User: Here is an 81-residue minibinder for a TetR family transcriptional regulator from Actinomycetes. How does it sit on its target?

Target: MSCRHGGWERGRVDDGVTERSGSTAGGSREPAAPSGRRVSPRGGIDAVLRAAVSNFAGVGYHATSMRDIARDAGMTVATIYHHFSSKQEILQAIMASTMRDVIASTRRALVHAGGSPSEQLTALVTAWILFHTDRRAEALIGASELRNLDASGRRLVVALRDEQEAMFRDVVEHGIQRGEFATRYPVEAARAIINMGYSVASWYRVGAGVTPQELAARYCELALGVVRGPHPVAR

Starting design: SKEKNEKTLEKLKELYLRFVEYPDNPEEFKKILKEAMEVAKENGDEESYNLLKAQEIKGDHVELFRIIRMMRQKTYDKLAQ

The predicted pose of the binder on its target:
Amino acid sequence: MSCRHGGWERGRVDDGVTERSGSTAGGSREPAAPSGRRVSPRGGIDAVLRAAVSNFAGVGYHATSMRDIARDAGMTVATIYHHFSSKQEILQAIMASTMRDVIASTRRALVHAGGSPSEQLTALVTAWILFHTDRRAEALIGASELRNLDASGRRLVVALRDEQEAMFRDVVEHGIQRGEFATRYPVEAARAIINMGYSVASWYRVGAGVTPQELAARYCELALGVVRGPHPVAR
Amino acid sequence: SKEKNEKTLEKLKELYLRFVEYPDNPEEFKKILKEAMEVAKENGDEESYNLLKAQEIKGDHVELFRIIRMMRQKTYDKLAQ
């Protein structure tokens, strides 16, 4: 468990790295060149995004300049402009990539869960909470910077958020159909559960005596309470 | 039968995981879509088959995930009966 005194904690960046399998079959690789000044296009993009996440989460979108990002990425401003035409484009890339990563994580959790709606909801909430404790910087950007996206970027990120919500709602609705869940408000229940997770990045601190796994377990109990309610659905 | 439904779940899990790994790959989309349509056909699931067939034209990756998840739920429901 990493500790950061009194403040925002680490920007986690390693999970979006290139595939390790031989899925790049048939792609010719350039002969090795001296590595001192070469940056592969994917490596340079990742370095830019990591630097931008750190800056946006730290001082905010408007206070961050392209020069700040370049300095922290170990690049020239000209090199960043080769990959991204603006700070807006970088923000959009961070927010869309973050949402795609959490959607993938919750999808994996769902497919590995058992067949009961309760197990599926527990799997979703666990993955959701663990993401918000592990990727706090990106989660904070998602919470605070949506208003700074242009119209097309905002439409994309909202569509991704709607996709994530639909996944939770489908499980809740199926649980109602099977008599496992009792809520009369599946849409609001799913939103409440998701919003509980969104808030975690703003207050969770490493070293507070609760591990991410313990926190996820507590949130699973809360989520089941939300969908089960005080009265079972009568059929 | 129980064995048929368990095989269906295993296939749908495989398709779902392949798609999670390659969500923007057009070739994988086409392969997964075709395999999912065969599963729907083998199980007499006309609703899912028709929804999947629409994706041959639309190519909506989000909708494909939703349809495969729906097929898994239907199969779980059969096993619970």

Reply: The structures and binding effects that follow are computed predictions, not measurements. The binder uses two helices. On helix 1, K13, Y16 and L17 gather around the target's V111, V20 rests against target A104 and R108, and E21 forms a salt bridge with that arginine. On helix 4, V62 meets target E163, F65 meets target R107, and R69 reaches target L110 and D170. Further along, binder R72, Q73, Y76 and D77 cover the target's V111, G114–G115 loop, Q120 and H174.

User: What does L17Q/Y22S do?

Reply: L17 touches target V111, while Y22, in a binder loop, has no lasting contact. The pair is predicted to be harmful. The binder can no longer be placed reliably, perhaps because polar glutamine covers valine poorly.

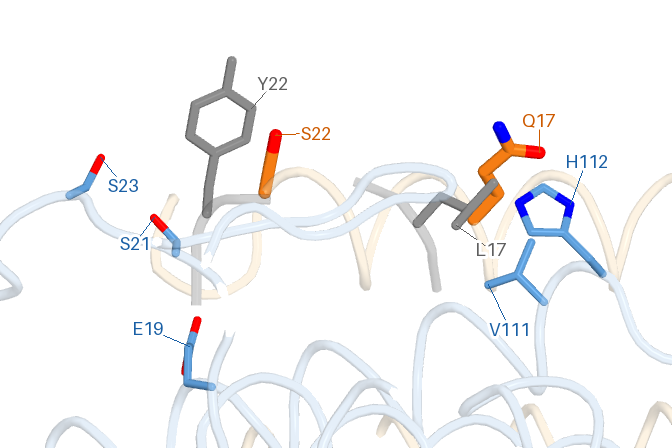
L17Q/Y22S, with old side chains gray, new ones orange and target residues, including V111 and H112, blue. In every panel, a dashed line is a polar contact in that particular model; the text counts only contacts that most of the models share.

User: And D77W?

Reply: D77 lies against target H174 and hydrogen-bonds to it. Tryptophan is predicted to be harmful here, leaving the binding position uncertain. This spot may prefer a small polar group.

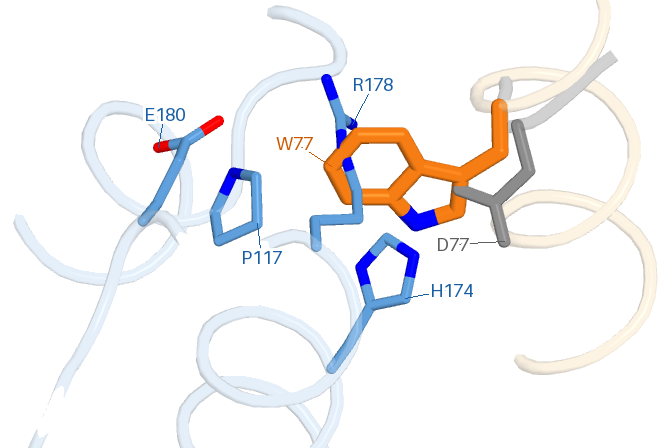
D77W with target H174, R178 and E180.

User: How about L17F/V20L?

Reply: L17 contacts target V111, and V20 target A104 and R108. Together the substitutions are predicted to be harmful. No dependable arrangement emerges; possibly the larger side chains crowd the target helix.

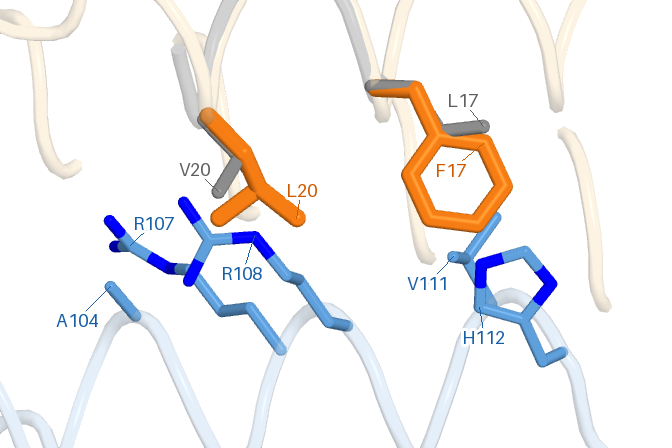
L17F/V20L with target A104, R108 and V111.

User: What happens with K13H/Y16I?

Reply: Both old residues touch target V111, and Y16 also meets target R107. The predicted effect is harmful, with no clear placement. The shorter replacements may not reach as far, though neither is tested alone.

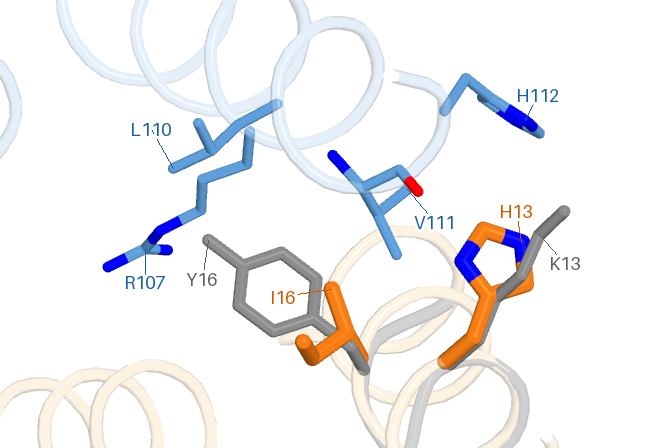
K13H/Y16I with target R107 and V111.

User: And K13L/R72N?

Reply: K13 and R72 flank target V111, with R72 hydrogen-bonding to its backbone. This trial is predicted to be harmful, and the complex is too uncertain to show why. The starting design remains the best design so far.

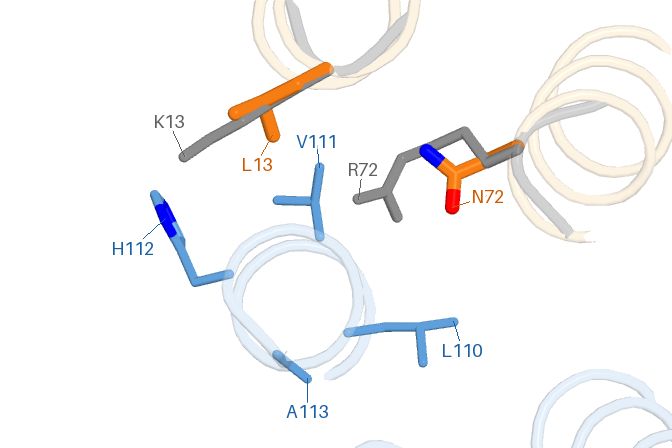
K13L/R72N with target V111, H112 and A113.

User: What about V62L?

Reply: V62 rests against target E163. Leucine is predicted to be very helpful and is carried forward. It keeps that contact, while binder K13 now reaches target H112 and binder L17 target R108. The longer side chain may settle the whole binder more snugly.

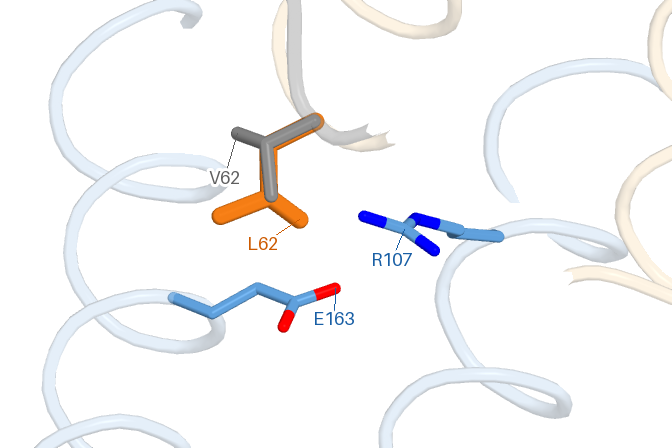
V62L with target R107 and E163.

User: How does R72F/Y76L fare on that design?

Reply: R72 hydrogen-bonds to the target backbone at V111, and Y76 does so at A113 while covering target G114 and G115. Replacing both is predicted to be very harmful. No trustworthy placement remains. Neither new side chain can hydrogen-bond, which may leave the loop without an anchor.

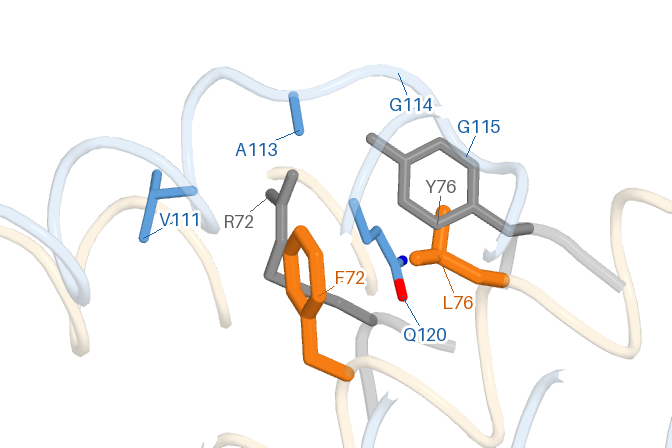
R72F/Y76L with target V111, A113, G114 and G115.

User: And R72I alone?

Reply: R72 lies along target V111 and bonds to its backbone. Isoleucine is predicted to be very helpful, and joins V62L in the best design so far. It only grazes V111, the binder shifts, and binder K13 leaves target H112. These contacts don't explain the gain, but the arginine's hydrogen bond appears dispensable.

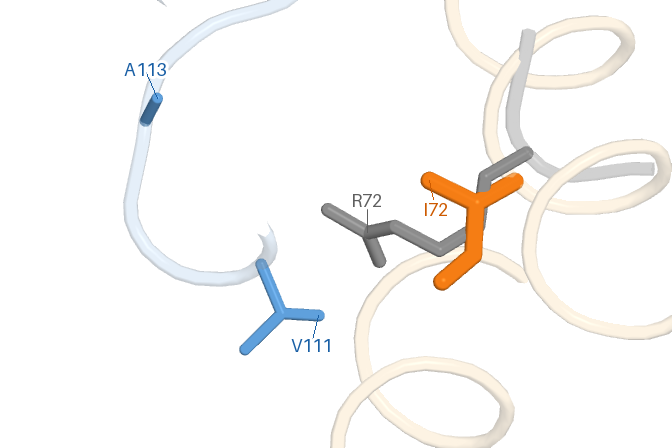
R72I with target V111 and A113.

User: What does L17R/F65Y do?

Reply: L17 touches target R108 and V111, and F65 target R107. The prediction is very harmful, with no reliable binding position. An arginine beside target R108 could be repelled, though the tyrosine's hydroxyl may also contribute.

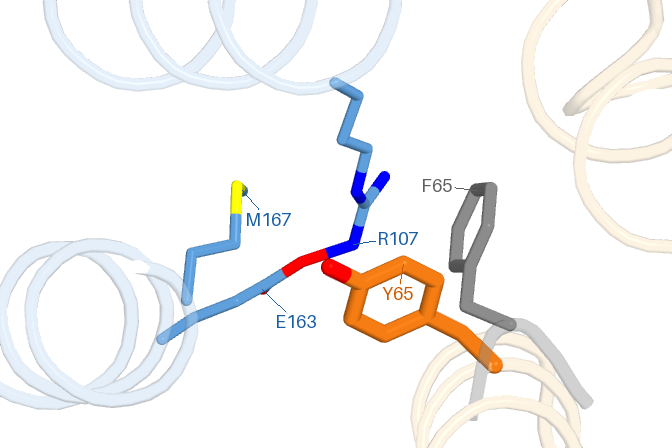
F65Y with target R107, E163 and M167.

User: What about F65M?

Reply: The F65 ring lies against target R107. Methionine is predicted to be harmful, although it touches the same residue. A flat aromatic face probably suits arginine better than a flexible chain does.

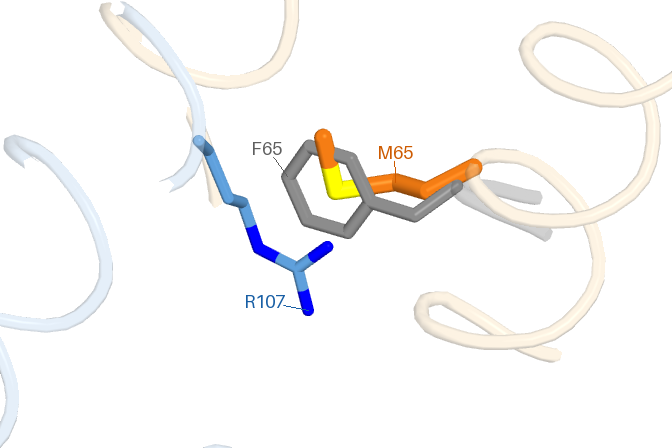
F65M with target R107.

User: And E21Q?

Reply: E21 forms the salt bridge with target R108. Its neutral counterpart is predicted to be harmful. Q21 finds no stable partner, the binder moves, and binder Y76 loses its hydrogen bond to target A113. Either the lost bridge or the movement could be responsible.

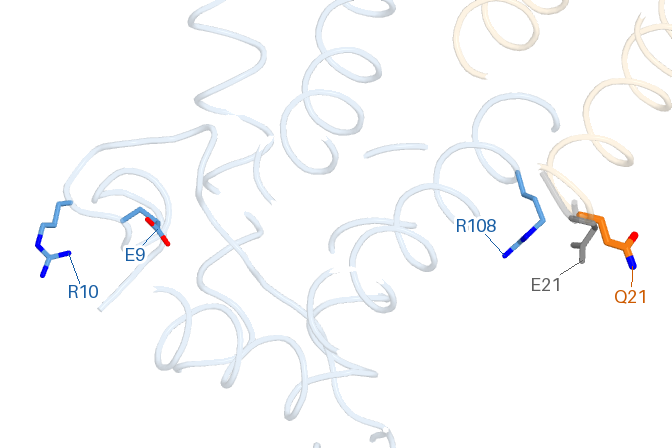
E21Q with target E9, R10 and R108.

User: How does K13I fare?

Reply: K13 leans on target V111. The substitution is predicted to be harmless but no improvement, so it is not kept. Isoleucine still touches V111, although the binder shifts and its Y76 loses the bond to target A113. Nonpolar contact may be all that position 13 needs.

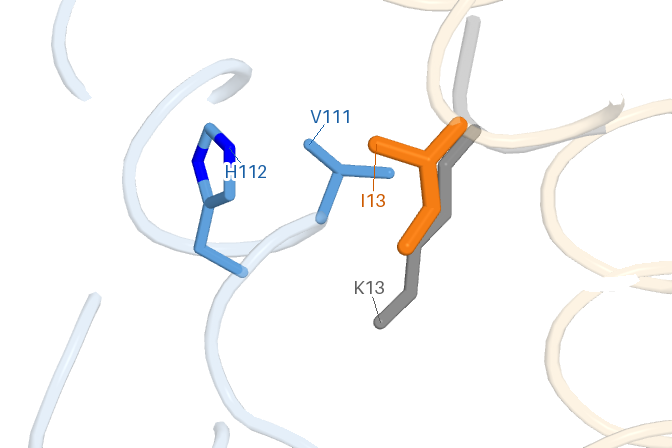
K13I with target V111 and H112.

User: What about E21K?

Reply: This reverses the charge that pairs with target R108. It is predicted to be harmless, changing little, and E21 stays. K21 has no persistent contact, so the salt bridge seems unnecessary. The cost of E21Q may instead involve its shift, though K13I tolerates a shift too.

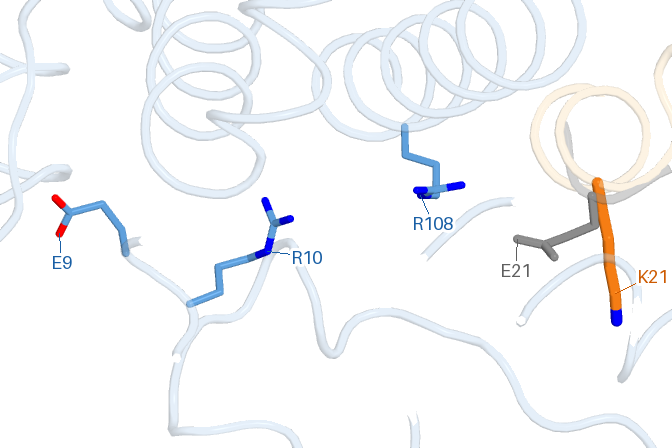
E21K with target E9, R10 and R108.

User: And Y76D?

Reply: Y76 covers target G114 and G115 and bonds to the A113 backbone. Aspartate is predicted to be harmful. It touches G115 and hydrogen-bonds to target Q120, but the binder moves. Binder K13 and D77 gain hydrogen bonds to target V111 and H174, while binder Y16 loses its bond to target R107, and binder Q73 those to target G115 and Q120. The exchange appears to be a poor one.

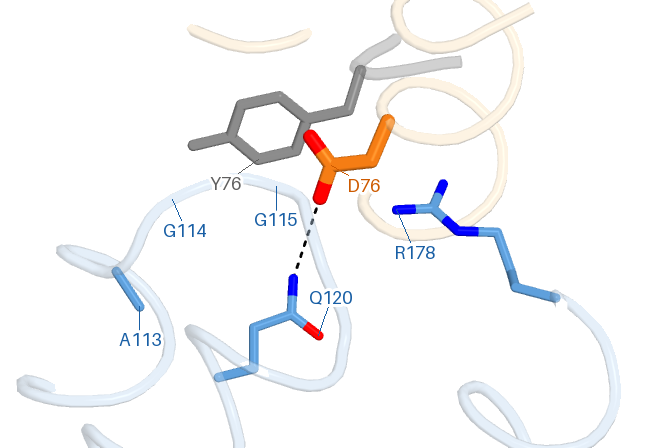
Y76D with target A113, G114, G115 and Q120.

User: What if L62V restores the valine?

Reply: L62 contacts target E163. Reverting is predicted to be harmless, with no real difference, and leucine stays. Valine touches E163 as well. Leucine's earlier advantage thus seems to depend on context, fading once I72 is present.

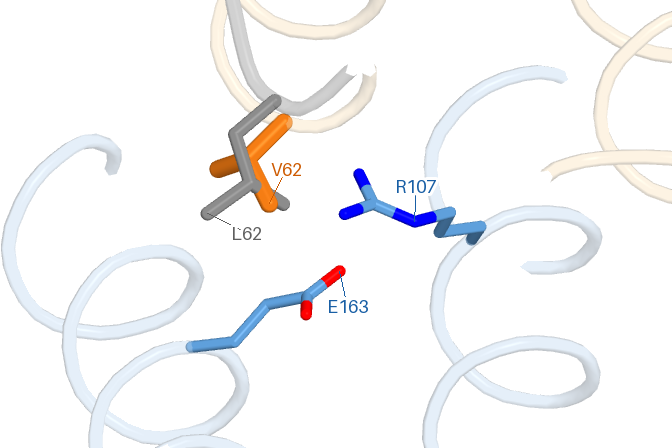
L62V with target R107 and E163.

User: How about Y22E/F65M?

Reply: Y22 has no regular partner, and F65 sits against target R107. This combination is predicted to be harmful. E22 remains unengaged and M65 still meets R107. Since F65M is also unfavorable alone, losing the ring is the likelier cause.

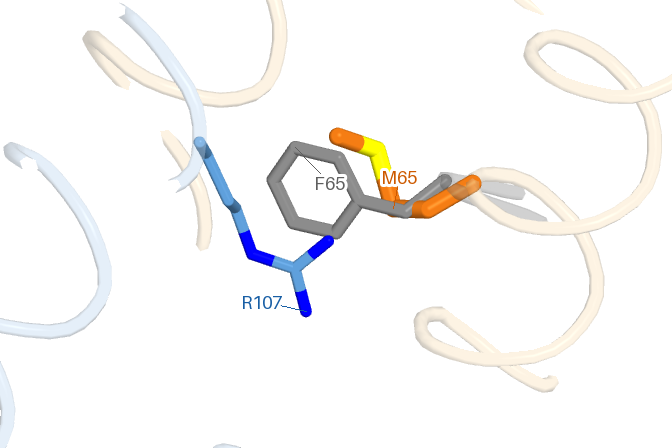
F65M with target R107.

User: What does D24L/I72W do?

Reply: D24, in a binder loop, makes no consistent contact, and I72 just brushes target V111. The pair is predicted to be very harmful. L24 stays free, while W72 presses on target L110 and V111 and the binder shifts. New hydrogen bonds involving backbone atoms link binder K13, F19 and Y22 to target V111, R107 and R100, respectively. However, binder Y16 loses its bond to R107, and binder V20 and E21 let go of target R108. The bulky tryptophan may lever helix 1 out of place, though D24L cannot be excluded.

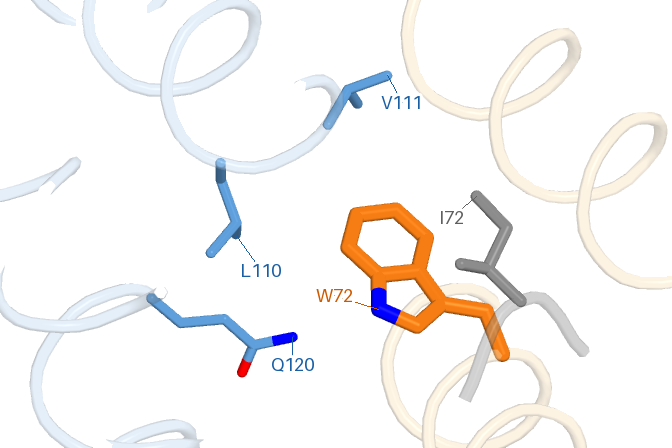
I72W with target L110, V111 and Q120.

User: And R69M/Y76H?

Reply: In the best design so far, R69 touches target L110, while Y76 covers target G114 and G115 and bonds to A113. The trial is predicted to be helpful, and both substitutions are kept. M69 contacts target L110 and V111, H76 rests on G115, and binder R66 gains a salt bridge with target D170. Methionine plausibly suits that nonpolar patch, but the credit cannot be assigned to either substitution.

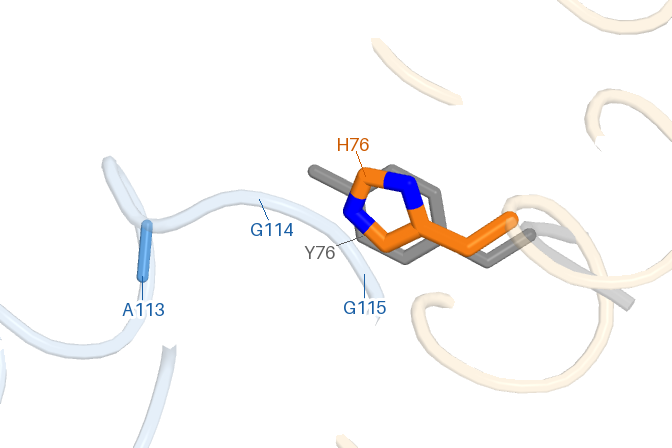
Y76H with target A113, G114 and G115.

User: Which design is best overall?

Reply: The one carrying V62L/R69M/R72I/Y76H. It is predicted to bind far better than the start, with a confidently modelled interface.

Final design: SKEKNEKTLEKLKELYLRFVEYPDNPEEFKKILKEAMEVAKENGDEESYNLLKAQEIKGDHLELFRIIMMMIQKTHDKLAQ

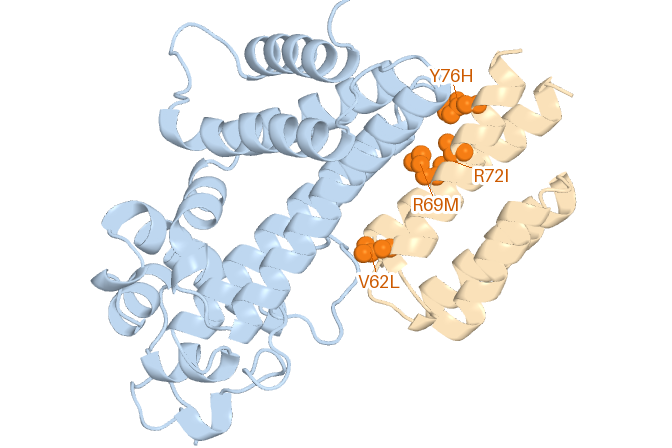
The final complex, with the target pale blue, the binder pale orange and side chains that differ from the start as orange spheres.

User: What does this target want from a binder?

Reply: The predictions favor nonpolar cover for target L110 and V111, supplied by binder Y16, L17, M69 and the stem of K13, with V20 beside target A104. They favor phenylalanine over methionine at binder position 65, against target R107, and compact isoleucine at 72. A ring at 76, tyrosine or histidine, suits the target's glycine loop. At the edge, binder R66 and D77 pair with target D170 and R178, although R66 also lies near the like-charged target R169.

There is some latitude: binder position 13 accepts isoleucine, 21 accepts lysine, and 62 takes valine or leucine once I72 is present. The predictions disfavor glutamine at 21, aspartate at 76 and tryptophan at 77. Polar or bulkier residues at 17 and large aromatics at 72 also look worth avoiding, though that evidence comes only from paired substitutions.